# Antibody Fv variants against a Megasphaera nucleotidyltransferase family protein

The target is a nucleotidyltransferase family protein from Megasphaera.

Target sequence: MGIIMTVYSIYEEPVQRVKDVVLQHFKERDVRVYLFGSWARGEQKMSSDIDIAIDSRDDISYEITLLRERLEESTIPRHVDVVDMHHAGAALCRRIREEGVLWKE

Starting Fv, numbered sequentially along each chain: VH: QVQLVQSGAEVKKPGASVKVSCKASGYALANHKKHWVRQAPGQGLEWMGRIKHGGITIKYAPRLQDRVTMTRDTSTSTVYMELSSLRSEDTAVYYCARLRQHLPNDYWGQGTTVTVSS VL: DVVMTQSPLSLPVTLGQPASISCKSSQSVENTYGINYLHWFQQRPGQSPRRLIYKASDRDSGVPDRFSGSGSGTDFTLKISRVEAEDVGVYYCMQSKQFPRTFGQGTRLEIK

Predicted structure:
């Protein structure tokens, strides 16, 4: 029962809290979810924004709007940018696919 | 009817405190963050801060953070703003509001006039 | 704090004519992905403020389509295509990208 079992890094890490909220939000939808940006590259500072991308075949703009508002009403202590890949430019989508960490398929 | 109803006008002396209430009438407002905005006579709008549902997550405008306290009573769907060490410059109408930035429509209280005079 | 500068500060307009209000921010209010956290409010005489436009160009429900917002980054415009008597009031821009949220100084629209 070592320090490995304490979970303090998991439960208190803002990125894990964002992951939990986002995956719960989309649990019944066929979308891919990426973490990207500085947190995905390992270049983050403690104050860095958290960048999330949603890849959906369908136009889910309303569901993404609801997610943004849910994150803003939450107690997560970081700004979260949510990118809708359905409406994003090709260069940004390519960057997300190249450097992103897949959270949900 | 869905609305934010604020407490009545106040007249205070310099150095005193004032506590303004804002009650949400309707489920559409009760569990959302509330903002406070004030407007001095003949002047523009100044954002003062906001308090989220749960009553613990609060941000205050830096200019006011030493004198403002926001609290929330979920059982009565009421938020409060208290401003201490009042000065004549604090004479203003104080508004509470539910503001969302990703979804349509806001709601504002009717405003509470606070007059600080010697 | 981000300074929001509106022009003109006083805007007399003939009924039925267009009106245009500029808002410039001292820092970009656009995030990395193109969302502009710039909002427009109307305050009619004796009333509480009311939001008209959010995220630069999205109209709130019930706001007439004669109101439109445009711009990005640091430069934004609110337009009224045909001014009506009920449009009299003060118009404010506000940014919510940077903490704290800050308003422009307001533009008073009057019928001449």
């Amino acid at each position: 029962m070592g320090i490995i079992m304490t979970v303090y890094s998991i439960y208190e890490e803002p990125v894990q809290r964002v992951k939990d909220v986002v995956l719960q939000h989309f649990k019944e939808r066929d979308v891919r979810v990426y973490l990207f940006g500085s947190w995905a590259r390992g270049e983050q500072k403690m104050s860095s924004d958290i960048d999330i991308a949603i890849d959906s075949r369908d136009d889910i703009s309303y569901e993404i709007t609801l997610l943004r508002e849910r994150l803003e009403e939450s107690t997560i202590p970081r700004h979260v940018d949510v990118v809708d890949m359905h409406h994003a430019g090709a260069a940004l989508c390519r960057r997300i696919r190249e450097e992103g960490v897949l959270w949900k398929e | 009817q869905v609305q934010l109803v604020q407490s009545g006008a106040e007249v205070k002396k310099p150095g005193a405190s004032v506590k303004v209430s804002c009650k949400a009438s309707g489920y559409a407002l009760a569990n959302h963050k509330k903002h406070w905005v004030r407007q001095a006579p003949g002047q523009g709008l100044e954002w003062m801060g906001r308090i989220k549902h749960g009553g613990i997550t609060i941000k205050y405008a830096p200019r006011l953070q030493d004198r403002v306290t926001m609290t929330r009573d979920t059982s009565t769907s009421t938020v409060y703003m208290e401003l201490s060490s009042l000065r004549s410059e604090d004479t203003a109408v104080y508004y509470c509001a539910r503001l969302r930035q990703h979804l349509p429509n806001d709601y504002w209280g009717q405003g509470t006039t606070v007059t600080v005079s010697s | 704090d981000v300074v929001m500068t509106q022009s003109p500060l006083s805007l007399p307009v003939t009924l039925g004519q267009p009106a245009s209000i500029s808002c410039k921010s001292s820092q970009s209010v656009e995030n990395t992905y193109g969302i502009n956290y710039l909002h427009w409010f109307q305050q009619r005489p004796g009333q509480s403020p009311r939001r008209l436009i959010y995220k630069a160009s999205d109209r709130d429900s019930g706001v007439p389509d004669r109101f439109s917002g445009s711009g990005s980054g640091t430069d934004f415009t609110l337009k009224i295509s045909r001014v009506e008597a009920e449009d009299v009031g003060v118009y404010y821009c506000m940014q919510s990208k940077q903490f704290p949220r800050t308003f422009g100084q307001g533009t008073r629209l009057e019928i001449k």

All structures and effects on binding described here are computed predictions, not measurements.

Mutant 1. The change is heavy-chain His102Tyr, in CDR-H3. The histidine rests against target Arg68, hydrogen-bonds to target Glu72, and bonds through its backbone to target Glu69. The change is expected to enhance affinity, and this mutant becomes the template. Tyrosine gives up the Glu72 bond but keeps the backbone bond and lies against both Arg68 and Glu69. Heavy-chain His32 also gains a hydrogen bond to target Glu73, and light-chain Ile35 meets Arg68. The larger ring probably covers this stretch of helix better.

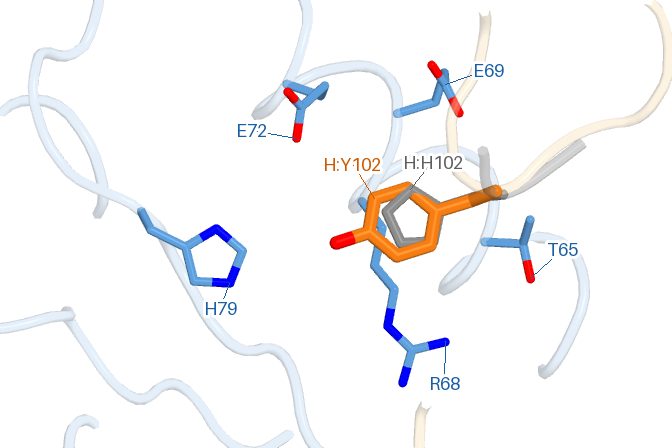
Heavy-chain His102Tyr, with the old side chain in gray, the new one in orange, and target residues including Arg68, Glu69 and Glu72 in blue. Here and below, any dashes link polar atoms that lie close in one sampled model; a bond that most other predictions lack is treated as absent in the text.

Mutant 2. Light-chain Ile35Asp replaces the CDR-L1 residue that leans on target Arg68. The calculation disfavors it, and Ile35 stays. Aspartate only grazes the arginine and forms no salt bridge. Light-chain Lys55 now has its positive charge near Arg68, and heavy-chain His32 loses its bond to target Glu73. Nonpolar contact with the arginine seems more useful here than an opposite charge.

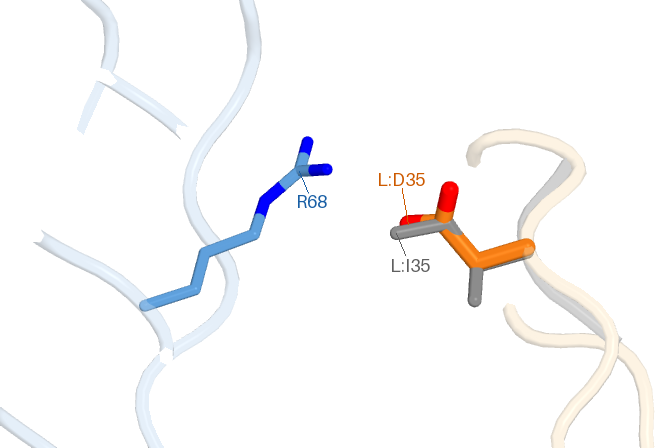
Light-chain Ile35Asp beside target Arg68.

Mutant 3. Light-chain Thr32Lys alters a CDR-L1 residue that has no lasting contact with the target. The mutant ranks higher and is taken as the template. Lysine forms a salt bridge with target Asp51, suggesting that its length and charge let it use an acidic group that threonine does not engage.

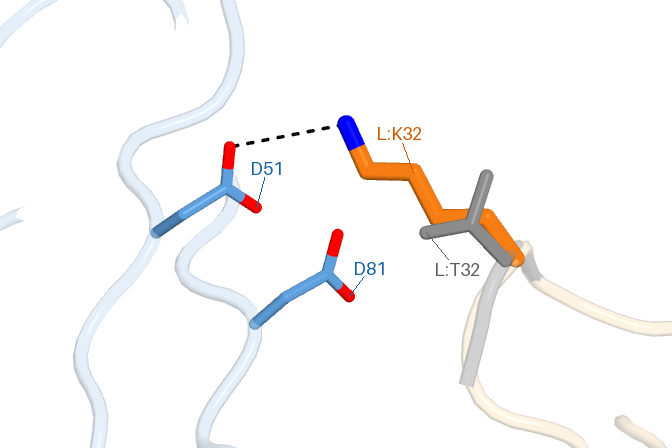
Light-chain Thr32Lys with target Asp51 and Asp81.

Mutant 4. Heavy-chain Tyr102Asp removes the ring lying on target Arg68 and Glu69. This is expected to reduce affinity sharply, so the template keeps tyrosine. The calculation finds no reliable binding arrangement, leaving no new contacts to interpret. Lost packing and repulsion from target Glu69 and Glu72 are plausible causes.

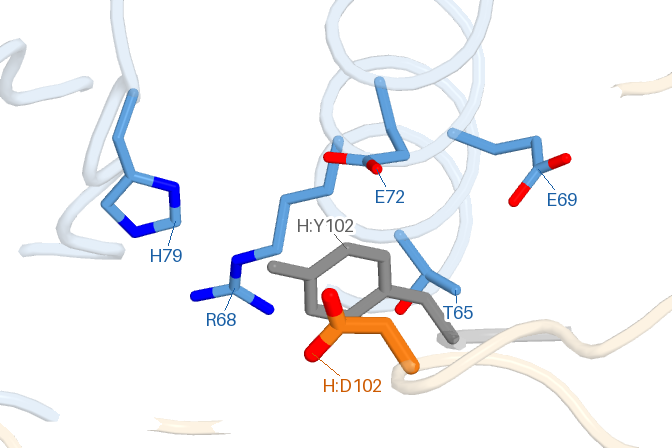
Heavy-chain Tyr102Asp with target Arg68, Glu69 and Glu72.

Mutant 5. The change is heavy-chain Leu103Asn, in CDR-H3. Leucine sits against target Thr65, Leu66 and Glu69, with a backbone hydrogen bond to Glu69. The change is expected to hurt and is not kept. Asparagine trades these contacts for hydrogen bonds to the side chain and backbone of Thr65. Heavy-chain Arg98 and Arg100 gain salt bridges to Glu69, while heavy-chain Gln101 and Tyr102 lose their backbone bonds to it. The added polar contacts apparently cannot replace the packing and backbone bonding.

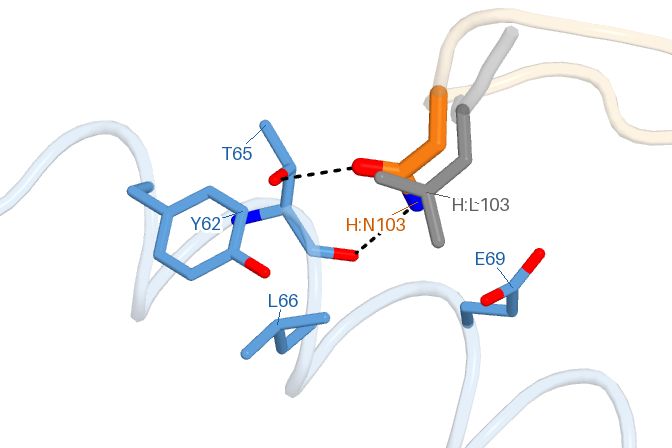
Heavy-chain Leu103Asn among target Tyr62, Thr65, Leu66 and Glu69.

Mutant 6. Heavy-chain Leu103Lys replaces the same leucine on target Thr65, Leu66 and Glu69. It ranks lower than the template and is set aside. Lysine touches all three residues, but both it and heavy-chain Gln101 lack the backbone bond to Glu69, and light-chain Lys55 lies near the like-charged target Arg68. A charged side chain may suit this partly nonpolar patch poorly, even beside a glutamate.

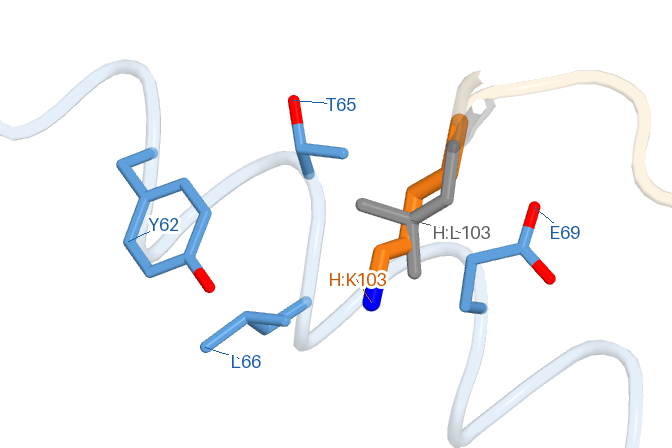
Heavy-chain Leu103Lys with target Tyr62, Thr65, Leu66 and Glu69.

Mutant 7. Heavy-chain Tyr102His puts the starting residue back in place of the tyrosine on target Arg68 and Glu69. The reversion is disfavored by the calculation, and Tyr102 remains. Histidine touches and hydrogen-bonds to target Glu72, but no longer packs against Glu69, and heavy-chain Leu103 loses its backbone bond to that residue. As in mutant 1, covering Glu69 appears to be worth more than bonding to Glu72.

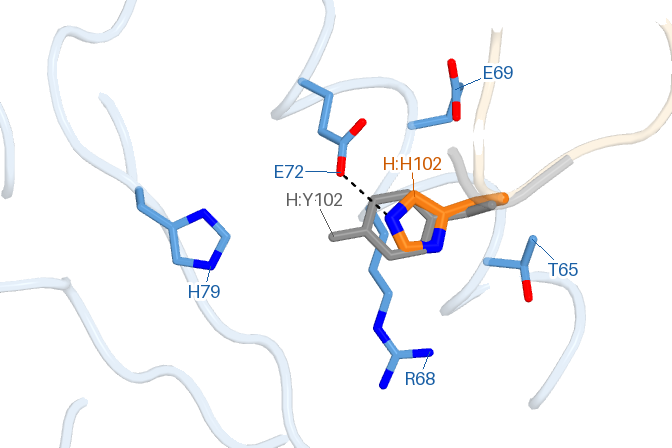
Heavy-chain Tyr102His near target Arg68, Glu69 and Glu72.

Mutant 8. Light-chain Lys32His replaces the lysine paired with target Asp51. Affinity is expected to fall, so the template is unchanged. Histidine makes no stable target contact, and the backbone bond from heavy-chain Leu103 to target Glu69 also disappears. Histidine is probably too short, and too seldom charged, to sustain the salt bridge.

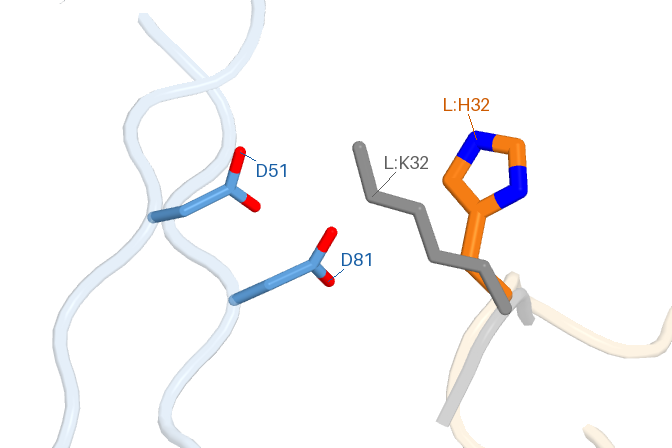
Light-chain Lys32His with target Asp51 and Asp81.

Mutant 9. Heavy-chain Lys52Arg changes a CDR-H2 lysine that hydrogen-bonds to the backbone of target Glu72 and Ser74. This mutant ranks lower, and lysine is retained. Arginine preserves both bonds and adds packing against target Ser74 and Thr75, while heavy-chain Lys33 gains a bond to the Glu72 backbone. These contacts do not explain the result.

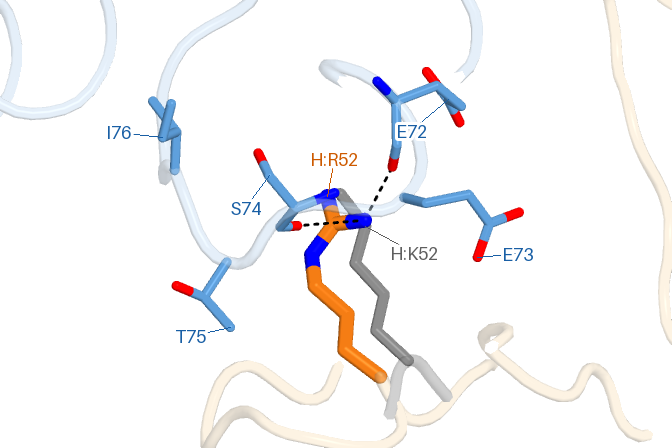
Heavy-chain Lys52Arg alongside target Glu72, Ser74 and Thr75.

Mutant 10. Heavy-chain Gly54Asp adds a side chain at a CDR-H2 position with no consistent target contact. The calculation strongly favors it, and it joins the template. Aspartate settles against Thr75 in a target loop. One added contact does not readily account for so large a gain. Replacing a flexible glycine may also steady CDR-H2.

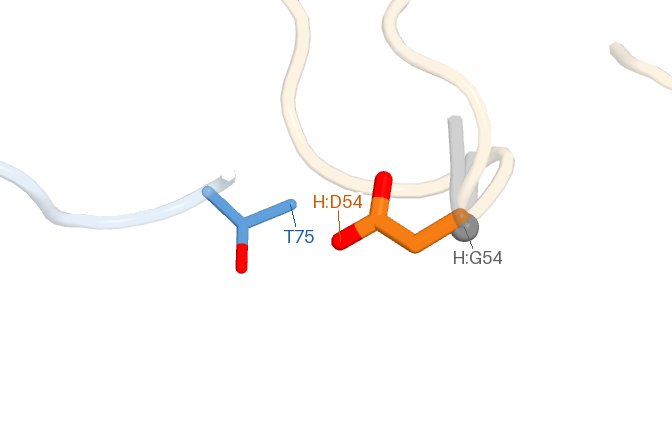
Heavy-chain Gly54Asp next to target Thr75.

Mutant 11. Heavy-chain Arg100His replaces a CDR-H3 arginine resting on target Glu69. Predicted affinity is about the same, and the template keeps arginine. Histidine also rests on Glu69. Heavy-chain His32 gains a hydrogen bond to target Glu73 as heavy-chain Gln101 loses one to target Glu72. These shifts may cancel, and a full positive charge seems unnecessary here.

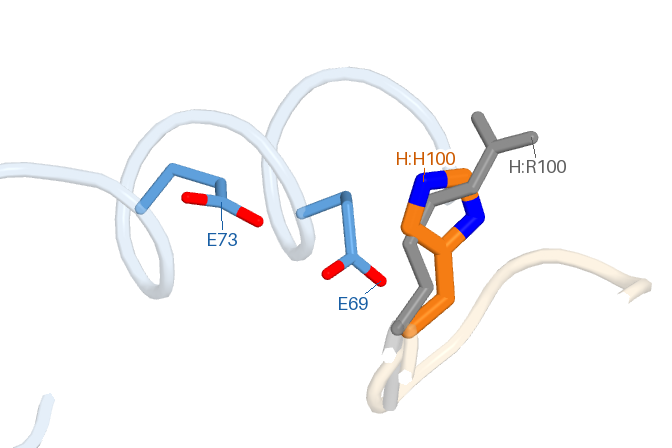
Heavy-chain Arg100His with target Glu69 and Glu73.

Mutant 12. Heavy-chain Tyr102Arg exchanges the ring on target Arg68 and Glu69 for a long, basic side chain. It is expected to hurt severely and is dropped. Arginine still touches Arg68 and forms salt bridges with target Glu69 and Glu72, and light-chain Lys32 gains one with target Asp81. However, heavy-chain residues 101, 102 and 103 all lose their backbone bonds to Glu69, and heavy-chain Thr57 leaves target Thr75. The charge pairs likely come at the cost of the loop's close fit to the helix.

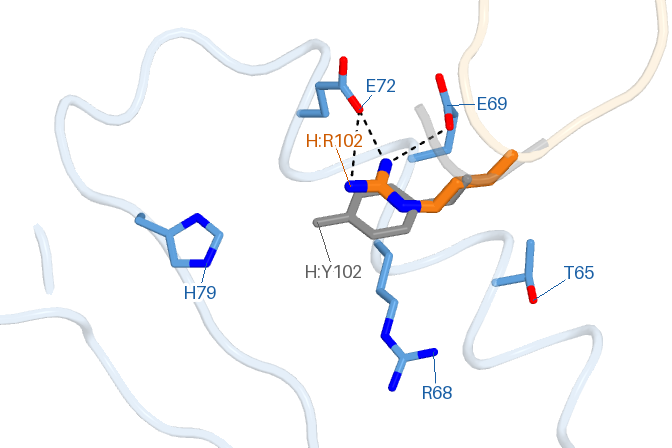
Heavy-chain Tyr102Arg with target Arg68, Glu69 and Glu72.

Mutant 13. Heavy-chain Leu103Trp enlarges the side chain that meets target Thr65, Leu66 and Glu69. The change is expected to reduce affinity, and leucine stays. Tryptophan keeps that packing and also reaches target Tyr62, but the backbone bond to Glu69 is lost, and light-chain Ile35 parts from target Arg68. The bulky ring may shift the neighboring interface.

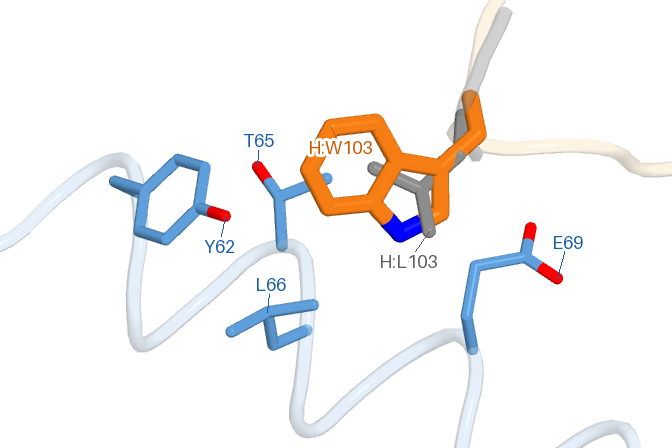
Heavy-chain Leu103Trp among target Tyr62, Thr65, Leu66 and Glu69.

Mutant 14. Heavy-chain Tyr102Glu puts an acid where tyrosine covers target Arg68 and Glu69. The mutant ranks far lower and is not carried forward. Glutamate keeps both contacts and the backbone bond, and heavy-chain His32 and light-chain Lys32 gain polar contacts. Three others disappear: the heavy-chain Leu103 backbone bond to Glu69, the light-chain Asn31 bond to target Asp81, and light-chain Tyr33 packing against target Asp51. Negative charge near target Glu69 and Glu72 probably compounds the loss of the ring.

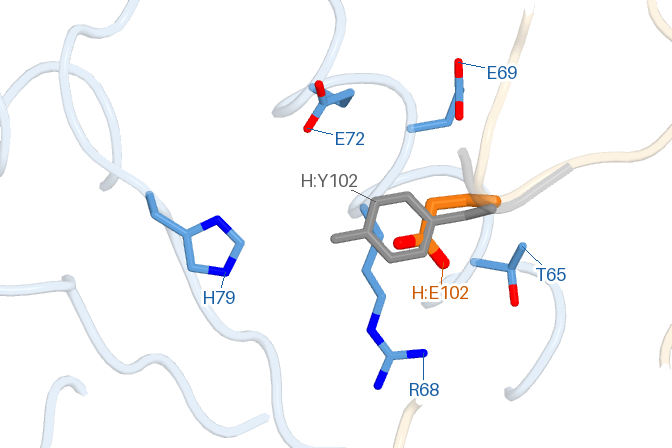
Heavy-chain Tyr102Glu near target Arg68, Glu69 and Glu72.

Mutant 15. Light-chain Tyr37Ile changes a CDR-L1 tyrosine that only brushes target His79 and Asp81. It is strongly disfavored by the calculation, and the template stands. Isoleucine has no persistent target contact. Light-chain Lys32 now touches Asp81, but light-chain Asn31 loses its bond there, light-chain Tyr33 stops packing against target Asp51, and heavy-chain Gln101 loses its bond to target Glu72. The tyrosine may hold neighboring residues of both chains in position.

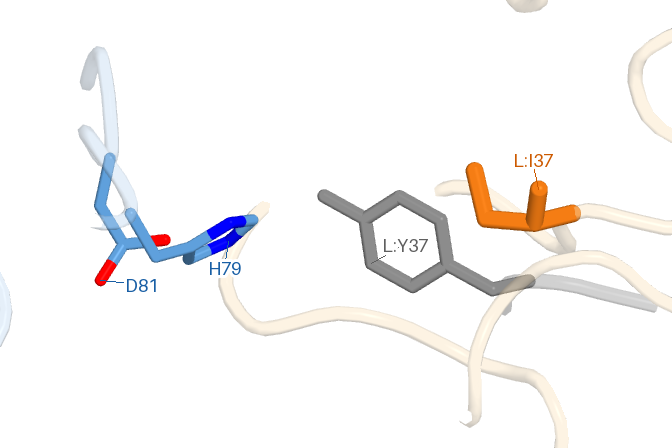
Light-chain Tyr37Ile with target His79 and Asp81.

The best design overall is mutant 10, which carries heavy-chain His102Tyr and Gly54Asp together with light-chain Thr32Lys. It ranks far higher than the start, and its interface is predicted with confidence.

Final Fv: VH: QVQLVQSGAEVKKPGASVKVSCKASGYALANHKKHWVRQAPGQGLEWMGRIKHDGITIKYAPRLQDRVTMTRDTSTSTVYMELSSLRSEDTAVYYCARLRQYLPNDYWGQGTTVTVSS VL: DVVMTQSPLSLPVTLGQPASISCKSSQSVENKYGINYLHWFQQRPGQSPRRLIYKASDRDSGVPDRFSGSGSGTDFTLKISRVEAEDVGVYYCMQSKQFPRTFGQGTRLEIK

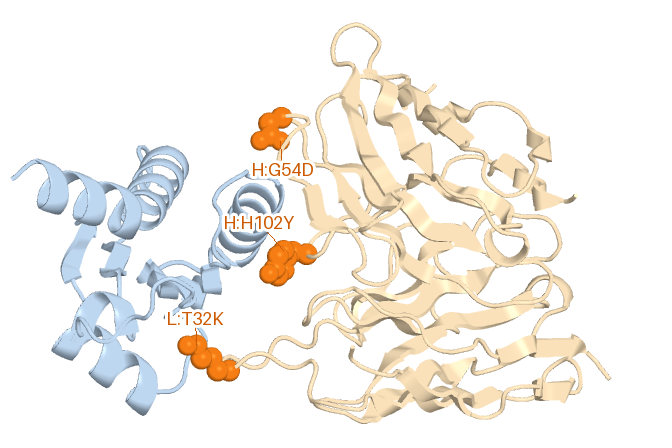
The final complex, with the target in pale blue, the binder in pale orange, and side chains that differ from the start as orange spheres.

The predictions favor a binder whose CDR-H3 fits closely along the target helix from Thr65 to Glu73, with the backbone of heavy-chain residues 101 to 103 bonded to target Glu69. Among the residues tried, heavy-chain 102 does best as a neutral, aromatic tyrosine and heavy-chain 103 as a medium-sized, nonpolar leucine. Heavy-chain 100 accepts arginine or histidine. At the adjoining target loop around Ser74 and Thr75, the calculation prefers lysine to arginine at heavy-chain 52 and aspartate to glycine at heavy-chain 54.

On the light chain, it favors Lys32 paired with target Asp51, nonpolar Ile35 against target Arg68, and aromatic Tyr37 as a likely support. Light-chain Tyr33 covers the target patch around Phe36, Val83 and Leu92, and heavy-chain Lys33 and light-chain Arg101 pair with target Glu72, though no mutant tests these three positions.

The predictions argue against either charge at heavy-chain 102, polar or oversized side chains at heavy-chain 103, and aspartate at light-chain 35. Even on this acidic surface, extra salt bridges are not expected to help when they come with the loss of CDR-H3 packing and backbone bonds.